# An antibody meets La-related protein 1

A phenylalanine sits on a helix of La-related protein 1, and the starting antibody Fv surrounds it with light-chain tyrosines and a heavy-chain serine. Around it lies a surface rich in aromatic rings and positive charges.

The target sequence, taken from isoform 2: MGSSHHHHHHSQELLKDYIKRQIEYYFSVDNLERDFFLRRKMDADGFLPITLIASFHRVQALTTDISLIFAALKDSKVVEIVDEKVRRREEPEKWPLPP

The starting antibody: VH: QVQLQESGPGLVAPSQSLSITCTVSGFSLEFESINWVRQPPGKGLEWLGMIALLDITSYNSALKSRLSISKDNSKSQVFLKMNSLHTDDTARYYCARTLPSGAMYWGQGTTVTVSS VL: DIVLTQSPASLSASVGETVTITCRASGNLNNKLAWYQQKQGKSPQLLVYYASYLEDGVPSRFSGSGSGTQYSLKINSLQPDDFGSYYCQHDGLSVTFGGGTKLEIK

Structure prediction before any mutation:
Amino acid sequence: MGSSHHHHHHSQELLKDYIKRQIEYYFSVDNLERDFFLRRKMDADGFLPITLIASFHRVQALTTDISLIFAALKDSKVVEIVDEKVRRREEPEKWPLPP
Amino acid sequence: QVQLQESGPGLVAPSQSLSITCTVSGFSLEFESINWVRQPPGKGLEWLGMIALLDITSYNSALKSRLSISKDNSKSQVFLKMNSLHTDDTARYYCARTLPSGAMYWGQGTTVTVSS
Amino acid sequence: DIVLTQSPASLSASVGETVTITCRASGNLNNKLAWYQQKQGKSPQLLVYYASYLEDGVPSRFSGSGSGTQYSLKINSLQPDDFGSYYCQHDGLSVTFGGGTKLEIK
């Protein structure tokens, strides 16, 4: 129990780092230039619902816990969370596709 | 510019092993899902398996005992190995990048012929 | 594992006709279904993703529709360049392809 508790906490910090880096990749300039699905789902302010991001199979392979995704993204310098939505911090309005 | 290119042996004898390399550029291999798909001459598409973040792999259950997928993120390469080849393994082999939508962008493929 | 049943297996049609290809799934796909065109000797090319979104550069005469377990690809006003094979695909924890539809000029 004690050894497993320490291992679980350490593994959870590593897991949060991977979750953050995966989602930051989706919002990278390199990805958004090619990823019209994400851009089509964005609202006019550049936000995607965190529930949509959580539904991606690559994110589900890491976690199904929305709270863990929030915790992982809290200190991100690439994305920001507002009202359970996520967007790129820099030039967020550049990326949505016109209606 | 995104590119995937397969490189394989061309001709291989039955009972031997197949090794194919997928070299990628224009995206981060670490965070992408790379799939292997094959197509026998005149036949449909058959998914073989995939590799993603943390080297998590998934395989076609019918072929799992013969397949191994690995990658080297620093070289931008994904590797397919298939053991105990049969002539039925003759096909064009593709690697493909899968997007969050679930759609795939394909390499041009490499033909492997398994023949005595 | 999800099974995709694609129909018809082959189809002959004339330039200018409208054709529909269907893809039926053994379980709910939640719209994670794509359509590909493959010309002889070439790799598959994405036409439609997430059931109904056209890939950039694909002519608007192509359209995808459906939900749940039933999906369709429709091609209006067939052009000579549209003949070839078509595949549906689902990306779950494992990837599944339909059996294909060969579209031939009549």
């Amino acid at each position: 129990m004690g050894s497993s508790h320490h291992h679980h906490h350490h593994s959870q910090e590593l897991l949060k780092d991977y979750i953050k880096r995966q989602i930051e990749y989706y919002f990278s300039v390199d990805n958004l230039e090619r990823d019209f699905f994400l851009r089509r789902k964005m609202d006019a302010d550049g936000f995607l619902p965190i529930t949509l991001i959580a539904s991606f199979h690559r994110v589900q392979a890491l976690t199904t816990d929305i709270s863990l995704i929030f915790a992982a993204l809290k200190d991100s310098k690439v994305v920001e969370i507002v009202d359970e939505k996520v967007r790129r911090r820099e030039e967020p309005e550049k990326w949505p596709l016109p209606p | 510019q995104v590119q995937l290119q397969e490189s394989g042996p061309g001709l291989v004898a039955p009972s031997q092993s197949l090794s194919i390399t997928c070299t990628v550029s224009g995206f981060s291999l670490e965070f992408e899902s790379i799939n292997w798909v094959r197509q026998p001459p005149g036949k449909g598409l058959e998914w073989l398996g995939m590799i993603a973040l943390l080297d998590i792999t998934s395989y076609n259950s019918a072929l799992k005992s013969r397949l191994s997928i690995s990658k080297d993120n620093s070289k931008s390469q994904v590797f397919l190995k298939m053991n105990s080849l049969h002539t039925d393994d003759t096909a064009r082999y593709y690697c493909a990048r899968t997007l969050p939508s679930g759609a795939m962008y394909w390499g041009q493929g490499t033909t492997v012929t398994v023949s005595s | 594992d999800i099974v995709l049943t694609q129909s018809p297996a082959s189809l002959s049609a004339s330039v200018g006709e409208t054709v529909t290809i269907t893809c039926r799934a053994s379980g709910n796909l939640n719209n994670k279904l794509a359509w590909y065109q493959q010309k002889q000797g070439k790799s598959p090319q994405l036409l439609v993703y997430y059931a109904s979104y056209l890939e950039d550069g694909v002519p608007s005469r192509f359209s995808g529709s459906g939900s749940g377990t039933q999906y369709s690809l429709k091609i209006n006003s067939l052009q000579p360049d549209d003949f070839g094979s078509y595949y549906c695909q689902h990306d779950g924890l494992s990837v599944t392809f339909g059996g294909g539809t060969k579209l031939e000029i009549k």

Every structure and binding change here comes from a computer model's assessment of the interface, and none is measured. Numbering runs sequentially along each chain rather than following an antibody scheme. Each mutant is made from, and compared with, the current lead, initially the starting antibody.

## The CDR3 loops near target His57 and Arg58

Light-chain Leu93 only grazes target His57. If we swap in L93N, does the antibody hold on any differently? Not really: predicted binding is about the same, and leucine stays. Asparagine grazes the same histidine, suggesting that this contact contributes little.

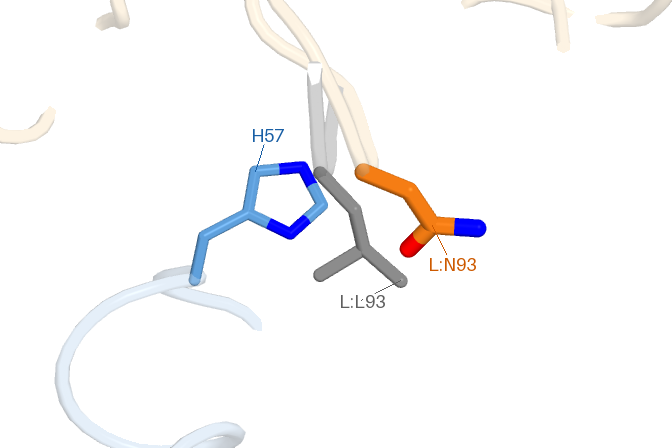
Light-chain L93N beside target His57, with the old side chain gray, the new one orange and the target blue. Throughout, dashed lines are the polar contacts of just the one model drawn; only those that persist from model to model count as bonds in the text.

Heavy-chain Leu99 has no stable contact with the target. Does the antibody attach better after L99P? Yes, it is predicted to attach far better, and this mutant becomes the current lead.

Proline merely brushes target Asp35 and Arg58. Elsewhere, heavy-chain Glu32 gains a salt bridge to target Arg34, which loses its packing with heavy-chain Val2, and heavy-chain Ser28 gains a backbone hydrogen bond to target Tyr25. Proline restricts the backbone, so it may help by setting a loop shape that seats its neighbors better.

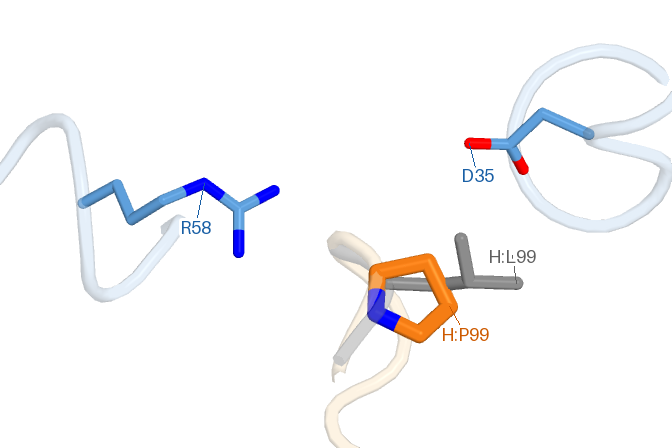
Heavy-chain L99P with target Asp35 and Arg58.

## Around target Tyr25 and Arg34

Heavy-chain Ser28 now both rests against target Tyr25 and hydrogen-bonds to it. Would S28F count as affinity-maturing? No, it erodes predicted affinity. Phenylalanine still meets the tyrosine, and heavy-chain Ala52 gains contact with target Arg58, but the backbone hydrogen bond disappears. The larger ring may nudge the loop out of position.

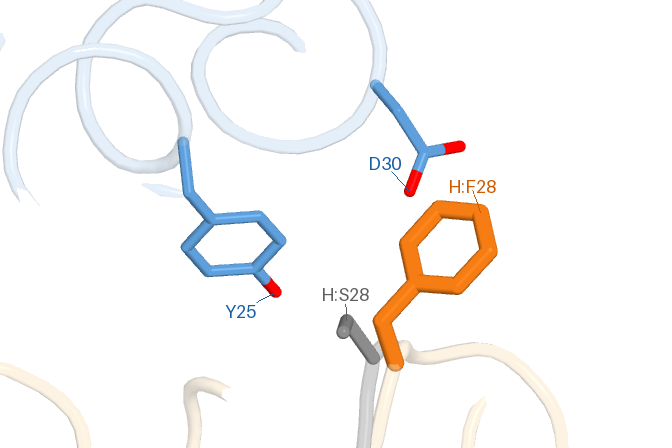
Heavy-chain S28F with target Tyr25 and Asp30.

Heavy-chain Arg97 sits close to another positive charge, target Arg34. What is the consequence of R97Y? Modelled binding is essentially unaltered, so arginine stays. Tyrosine replaces the repulsion with a hydrogen bond, but heavy-chain Ser28 loses its bond to target Tyr25, and the effects may cancel.

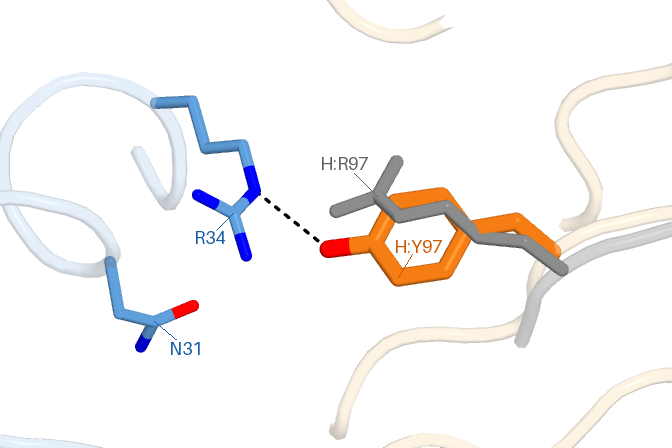
Heavy-chain R97Y with target Asn31 and Arg34.

## From target Tyr18 across to Phe37

Heavy-chain Leu54 leans on target Tyr18. Is binding lost with L54F? Yes, predicted binding declines. The ring reaches target Leu62 as well as Tyr18, while target Arg58 gains contacts with heavy-chain Glu30 and Ala52. That arginine also ends up near heavy-chain Lys71, a repulsion that could outweigh the gains.

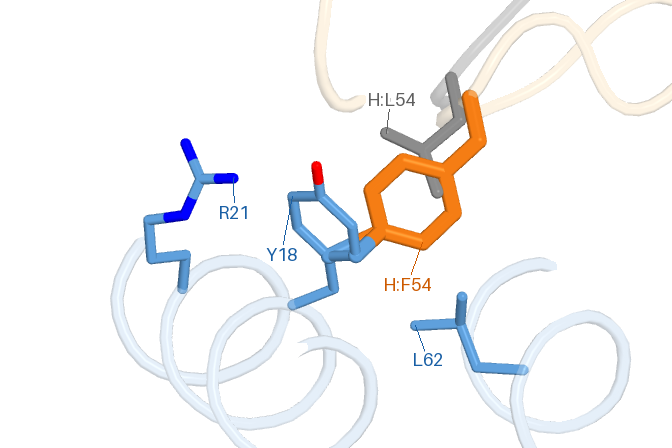
Heavy-chain L54F with target Tyr18, Arg21 and Leu62.

Heavy-chain Glu30 forms a salt bridge with target Arg21, and heavy-chain Ser101 touches target Phe37. What do E30R and S101R together do to affinity? They reduce it sharply in the prediction. The model cannot place this mutant reliably, so there are no new contacts to interpret. Giving up a salt bridge while adding positive charge against a positive surface is a plausible cause.

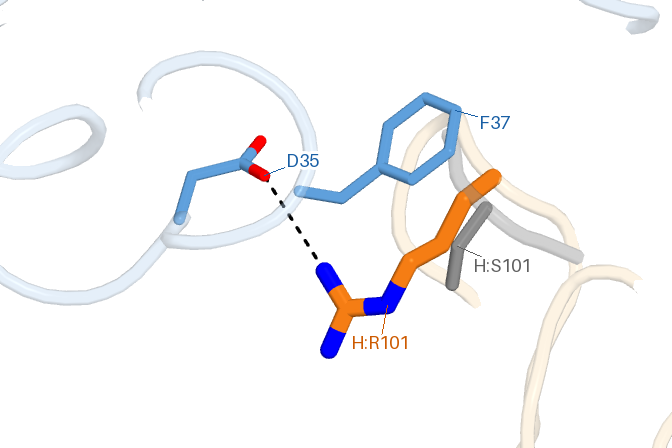
Heavy-chain S101R with target Asp35 and Phe37.

Heavy-chain Leu53 contacts target Leu62, while heavy-chain Pro100 nestles among target Tyr26, Phe37, Leu38 and Phe56. If we swap in L53F and P100S, does the hold change? Yes, the antibody is predicted to hold on better, and both mutations join the current lead.

The new phenylalanine lies against target Tyr18, Arg21 and Gln22. The serine keeps most of proline's packing and adds a hydrogen bond to target Asp35, although heavy-chain Ser28 loses its bond to target Tyr25. Either the broader ring or the new polar partner could explain the gain.

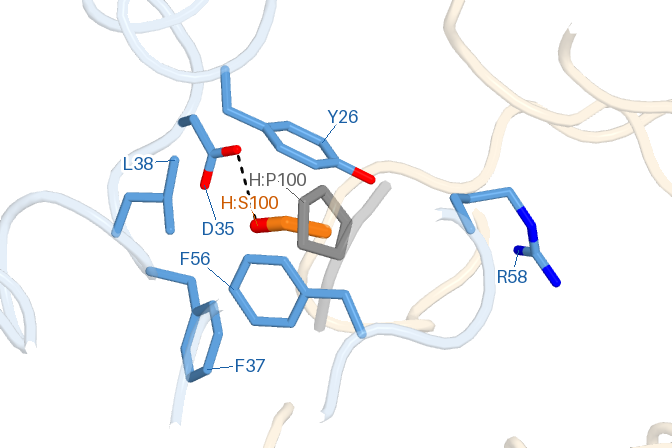
Heavy-chain P100S with target Tyr26, Asp35, Phe37, Leu38, Phe56 and Arg58.

## CDR-H1 and the light-chain loops

Heavy-chain Gly26 makes a backbone hydrogen bond to target Arg34, and light-chain Tyr50 lies against target Phe37 and Lys41. Does the antibody attach better with heavy-chain G26W and light-chain Y50E? No, it is predicted to attach far less well.

Tryptophan keeps the backbone bond, but glutamate retains only the contact with target Phe37, making no salt bridge to the lysine. Heavy-chain Ser28, Phe31 and Ser100 also lose contacts. Removing an aromatic face may be costly, as may replacing a flexible glycine with so much bulk.

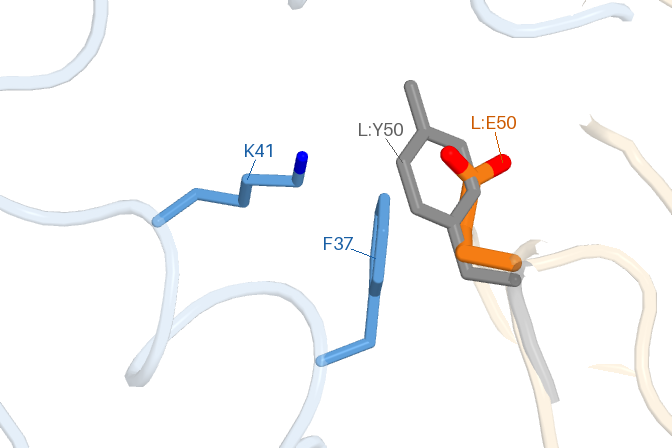
Light-chain Y50E with target Phe37 and Lys41.

Heavy-chain Ser33 touches and hydrogen-bonds to target Arg58, while light-chain Lys32 bonds to the backbone of target Ser55. Would heavy-chain S33Y with light-chain K32N mature affinity? No, computed affinity erodes badly.

Tyrosine packs against target His57 and Arg58 and bonds to their backbone, and the arginine gains bonds to CDR-H3. However, asparagine only skims target His57, and target Gln22 loses its hydrogen bond with heavy-chain Phe31 and its packing with heavy-chain Phe53. The tyrosine may displace its neighbors, or the lysine's bond may be missed.

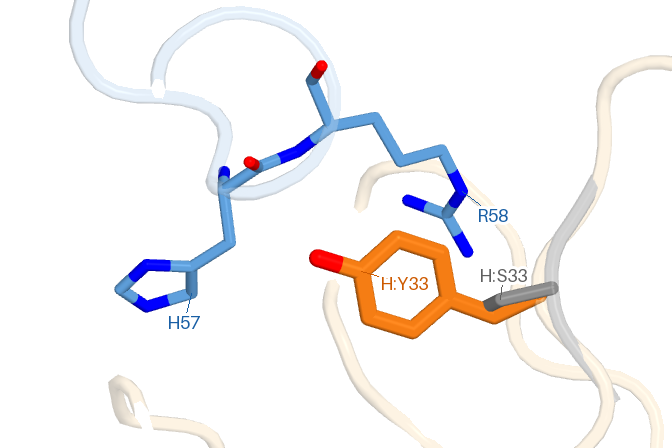
Heavy-chain S33Y with target His57 and Arg58.

Heavy-chain Phe27 makes glancing contact with target Arg34. How does F27Y affect binding? The prediction is reduced binding. Tyrosine settles more firmly on the arginine, but heavy-chain Ser28 leaves target Tyr25 and heavy-chain Phe31 loses its bond to target Gln22. Even an added hydroxyl seems able to shift this loop.

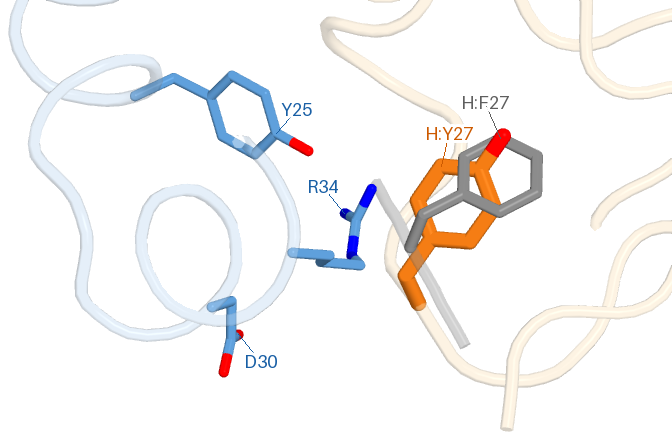
Heavy-chain F27Y with target Tyr25, Asp30 and Arg34.

## The surface around target Phe56 and His57

The current lead still pairs heavy-chain Glu30 with target Arg21, and heavy-chain Ser101 with target Phe37. Is binding lost with E30W and S101L? Yes, modelled binding declines steeply.

Leucine reaches target Phe56 as well as Phe37, but tryptophan finds no lasting partner. Target Arg21 loses both its salt bridge and its contact with heavy-chain Phe53. The missing bridge is a likely culprit, though neither mutation is tested alone.

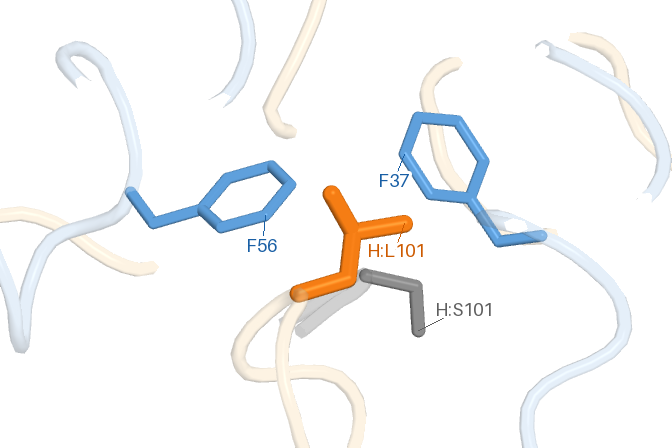
Heavy-chain S101L with target Phe37 and Phe56.

Heavy-chain Ser100 bonds to target Asp35 amid target Tyr26, Leu38 and Phe56. What does S100T do to affinity? It leaves predicted affinity about where it was, and serine stays. Threonine keeps those contacts and adds target Phe37, suggesting that its extra methyl group fits but contributes little.

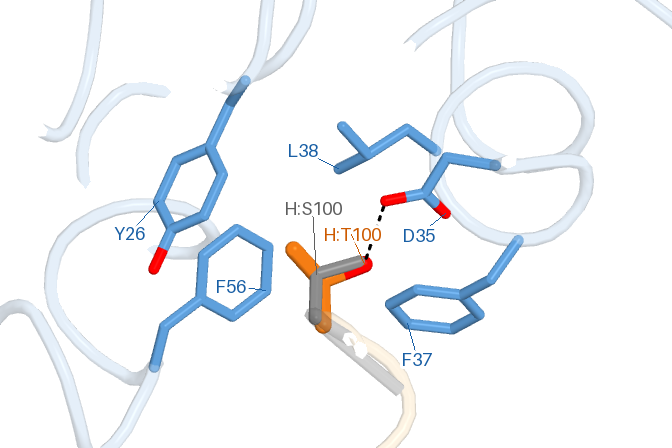
Heavy-chain S100T with target Tyr26, Asp35, Phe37, Leu38 and Phe56.

Heavy-chain Ala52 scarcely reaches target Arg58, and light-chain Ser52 has no consistent target contact. If we swap in heavy-chain A52M and light-chain S52D, does the antibody hold on differently? Yes, it is predicted to hold on better, and both mutations enter the current lead.

Methionine stretches across target His57, Arg58 and Ala61. Heavy-chain Ser33 switches its hydrogen bond from that arginine to the histidine, and heavy-chain Phe31 gains a backbone bond to the arginine, while heavy-chain Gly26 and Ser28 lose contacts. Methionine probably fills spare room. The aspartate stays clear of the target, but its charge could help from a distance.

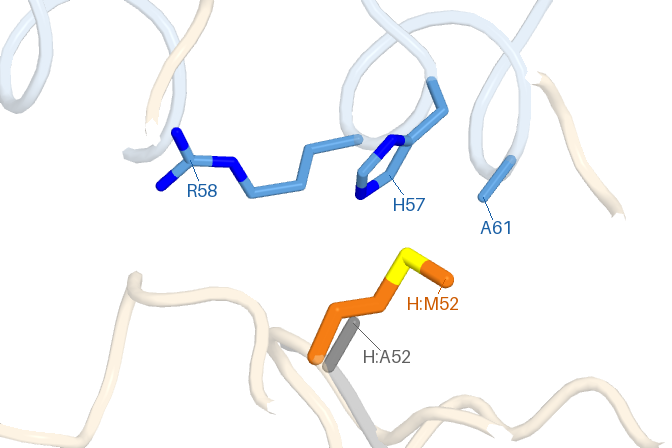
Heavy-chain A52M with target His57, Arg58 and Ala61.

Heavy-chain Ser101 still rests on target Phe37. What is the consequence of S101N? Computed binding is essentially unaltered, so serine stays. Asparagine makes the same contact, and its amide apparently adds nothing useful.

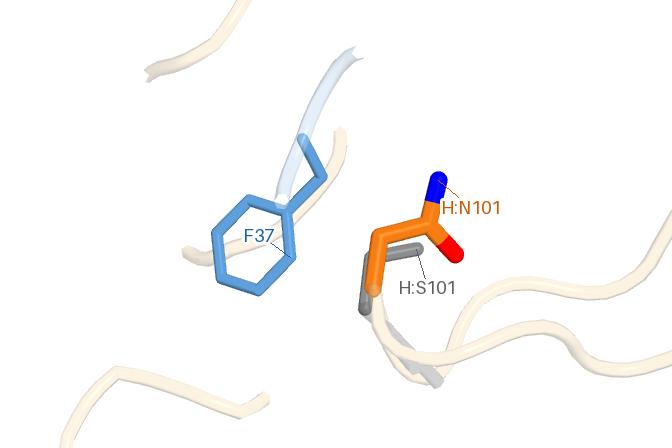
Heavy-chain S101N with target Phe37.

Heavy-chain Met52 spans target His57, Arg58 and Ala61, and heavy-chain Leu54 touches target Tyr18. Would M52Q with L54W be affinity-maturing? No, it severely erodes predicted affinity.

Glutamine touches target Arg58 and bonds to its backbone but gives up target His57 and Ala61. Heavy-chain Ser33 also loses the histidine, and heavy-chain Phe31 its bond to the arginine. Tryptophan spreads over target Leu14, Leu15, Tyr18 and Leu62. Losing methionine's packing may hurt, and the earlier L54F result suggests that a large ring is itself a liability there.

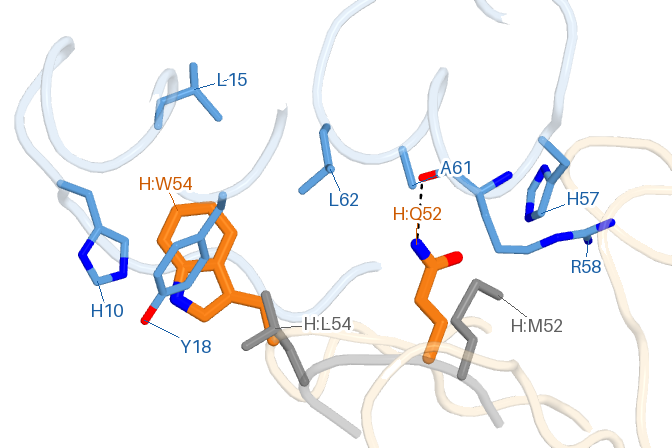
Heavy-chain M52Q and L54W with target residues including Leu15, Tyr18, His57, Arg58, Ala61 and Leu62.

## The whole interface

The best design carries heavy-chain A52M, L53F, L99P and P100S with light-chain S52D. Its interface is modelled with confidence, and it is predicted to bind far better than the starting antibody.

Its sequence: VH: QVQLQESGPGLVAPSQSLSITCTVSGFSLEFESINWVRQPPGKGLEWLGMIMFLDITSYNSALKSRLSISKDNSKSQVFLKMNSLHTDDTARYYCARTPSSGAMYWGQGTTVTVSS VL: DIVLTQSPASLSASVGETVTITCRASGNLNNKLAWYQQKQGKSPQLLVYYADYLEDGVPSRFSGSGSGTQYSLKINSLQPDDFGSYYCQHDGLSVTFGGGTKLEIK

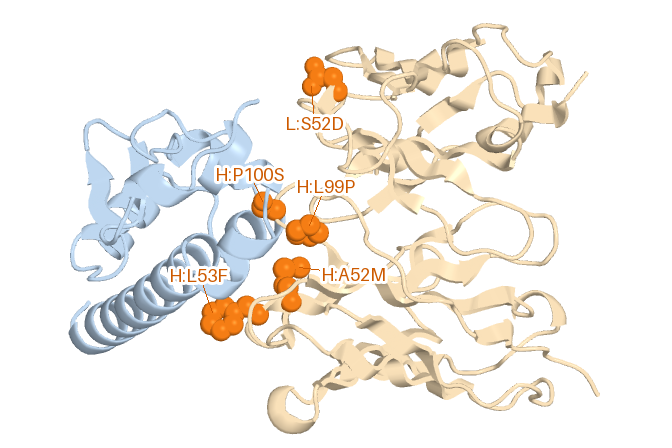
The final complex, with the target pale blue, the antibody pale orange and the mutated side chains as orange spheres.

The predictions favor acidic partners for this target's arginines: heavy-chain Glu30 for target Arg21, heavy-chain Glu32 for target Arg34, and light-chain Asp56 for target Arg40. Aromatic rings supply much of the packing, with heavy-chain Phe31 and Phe53 along the target helix from Tyr18 to Tyr25, and light-chain Tyr49 and Tyr50 around target Phe37.

In the heavy chain, the clearest single preference is proline at 99, probably for loop shape. The favored designs also have a small hydroxyl side chain at 100 facing target Asp35, a small polar one at 101, and methionine at 52 beside serine at 33 to cover target His57 and Arg58.

The predictions argue against added bulk at heavy-chain 27, 28 and 54. On the less certain evidence of paired mutations, they also discourage enlarging heavy-chain Gly26 or Ser33 and replacing heavy-chain Glu30, light-chain Lys32 or light-chain Tyr50. A larger side chain often touches more of this target yet lowers predicted binding, so check what its neighbors lose.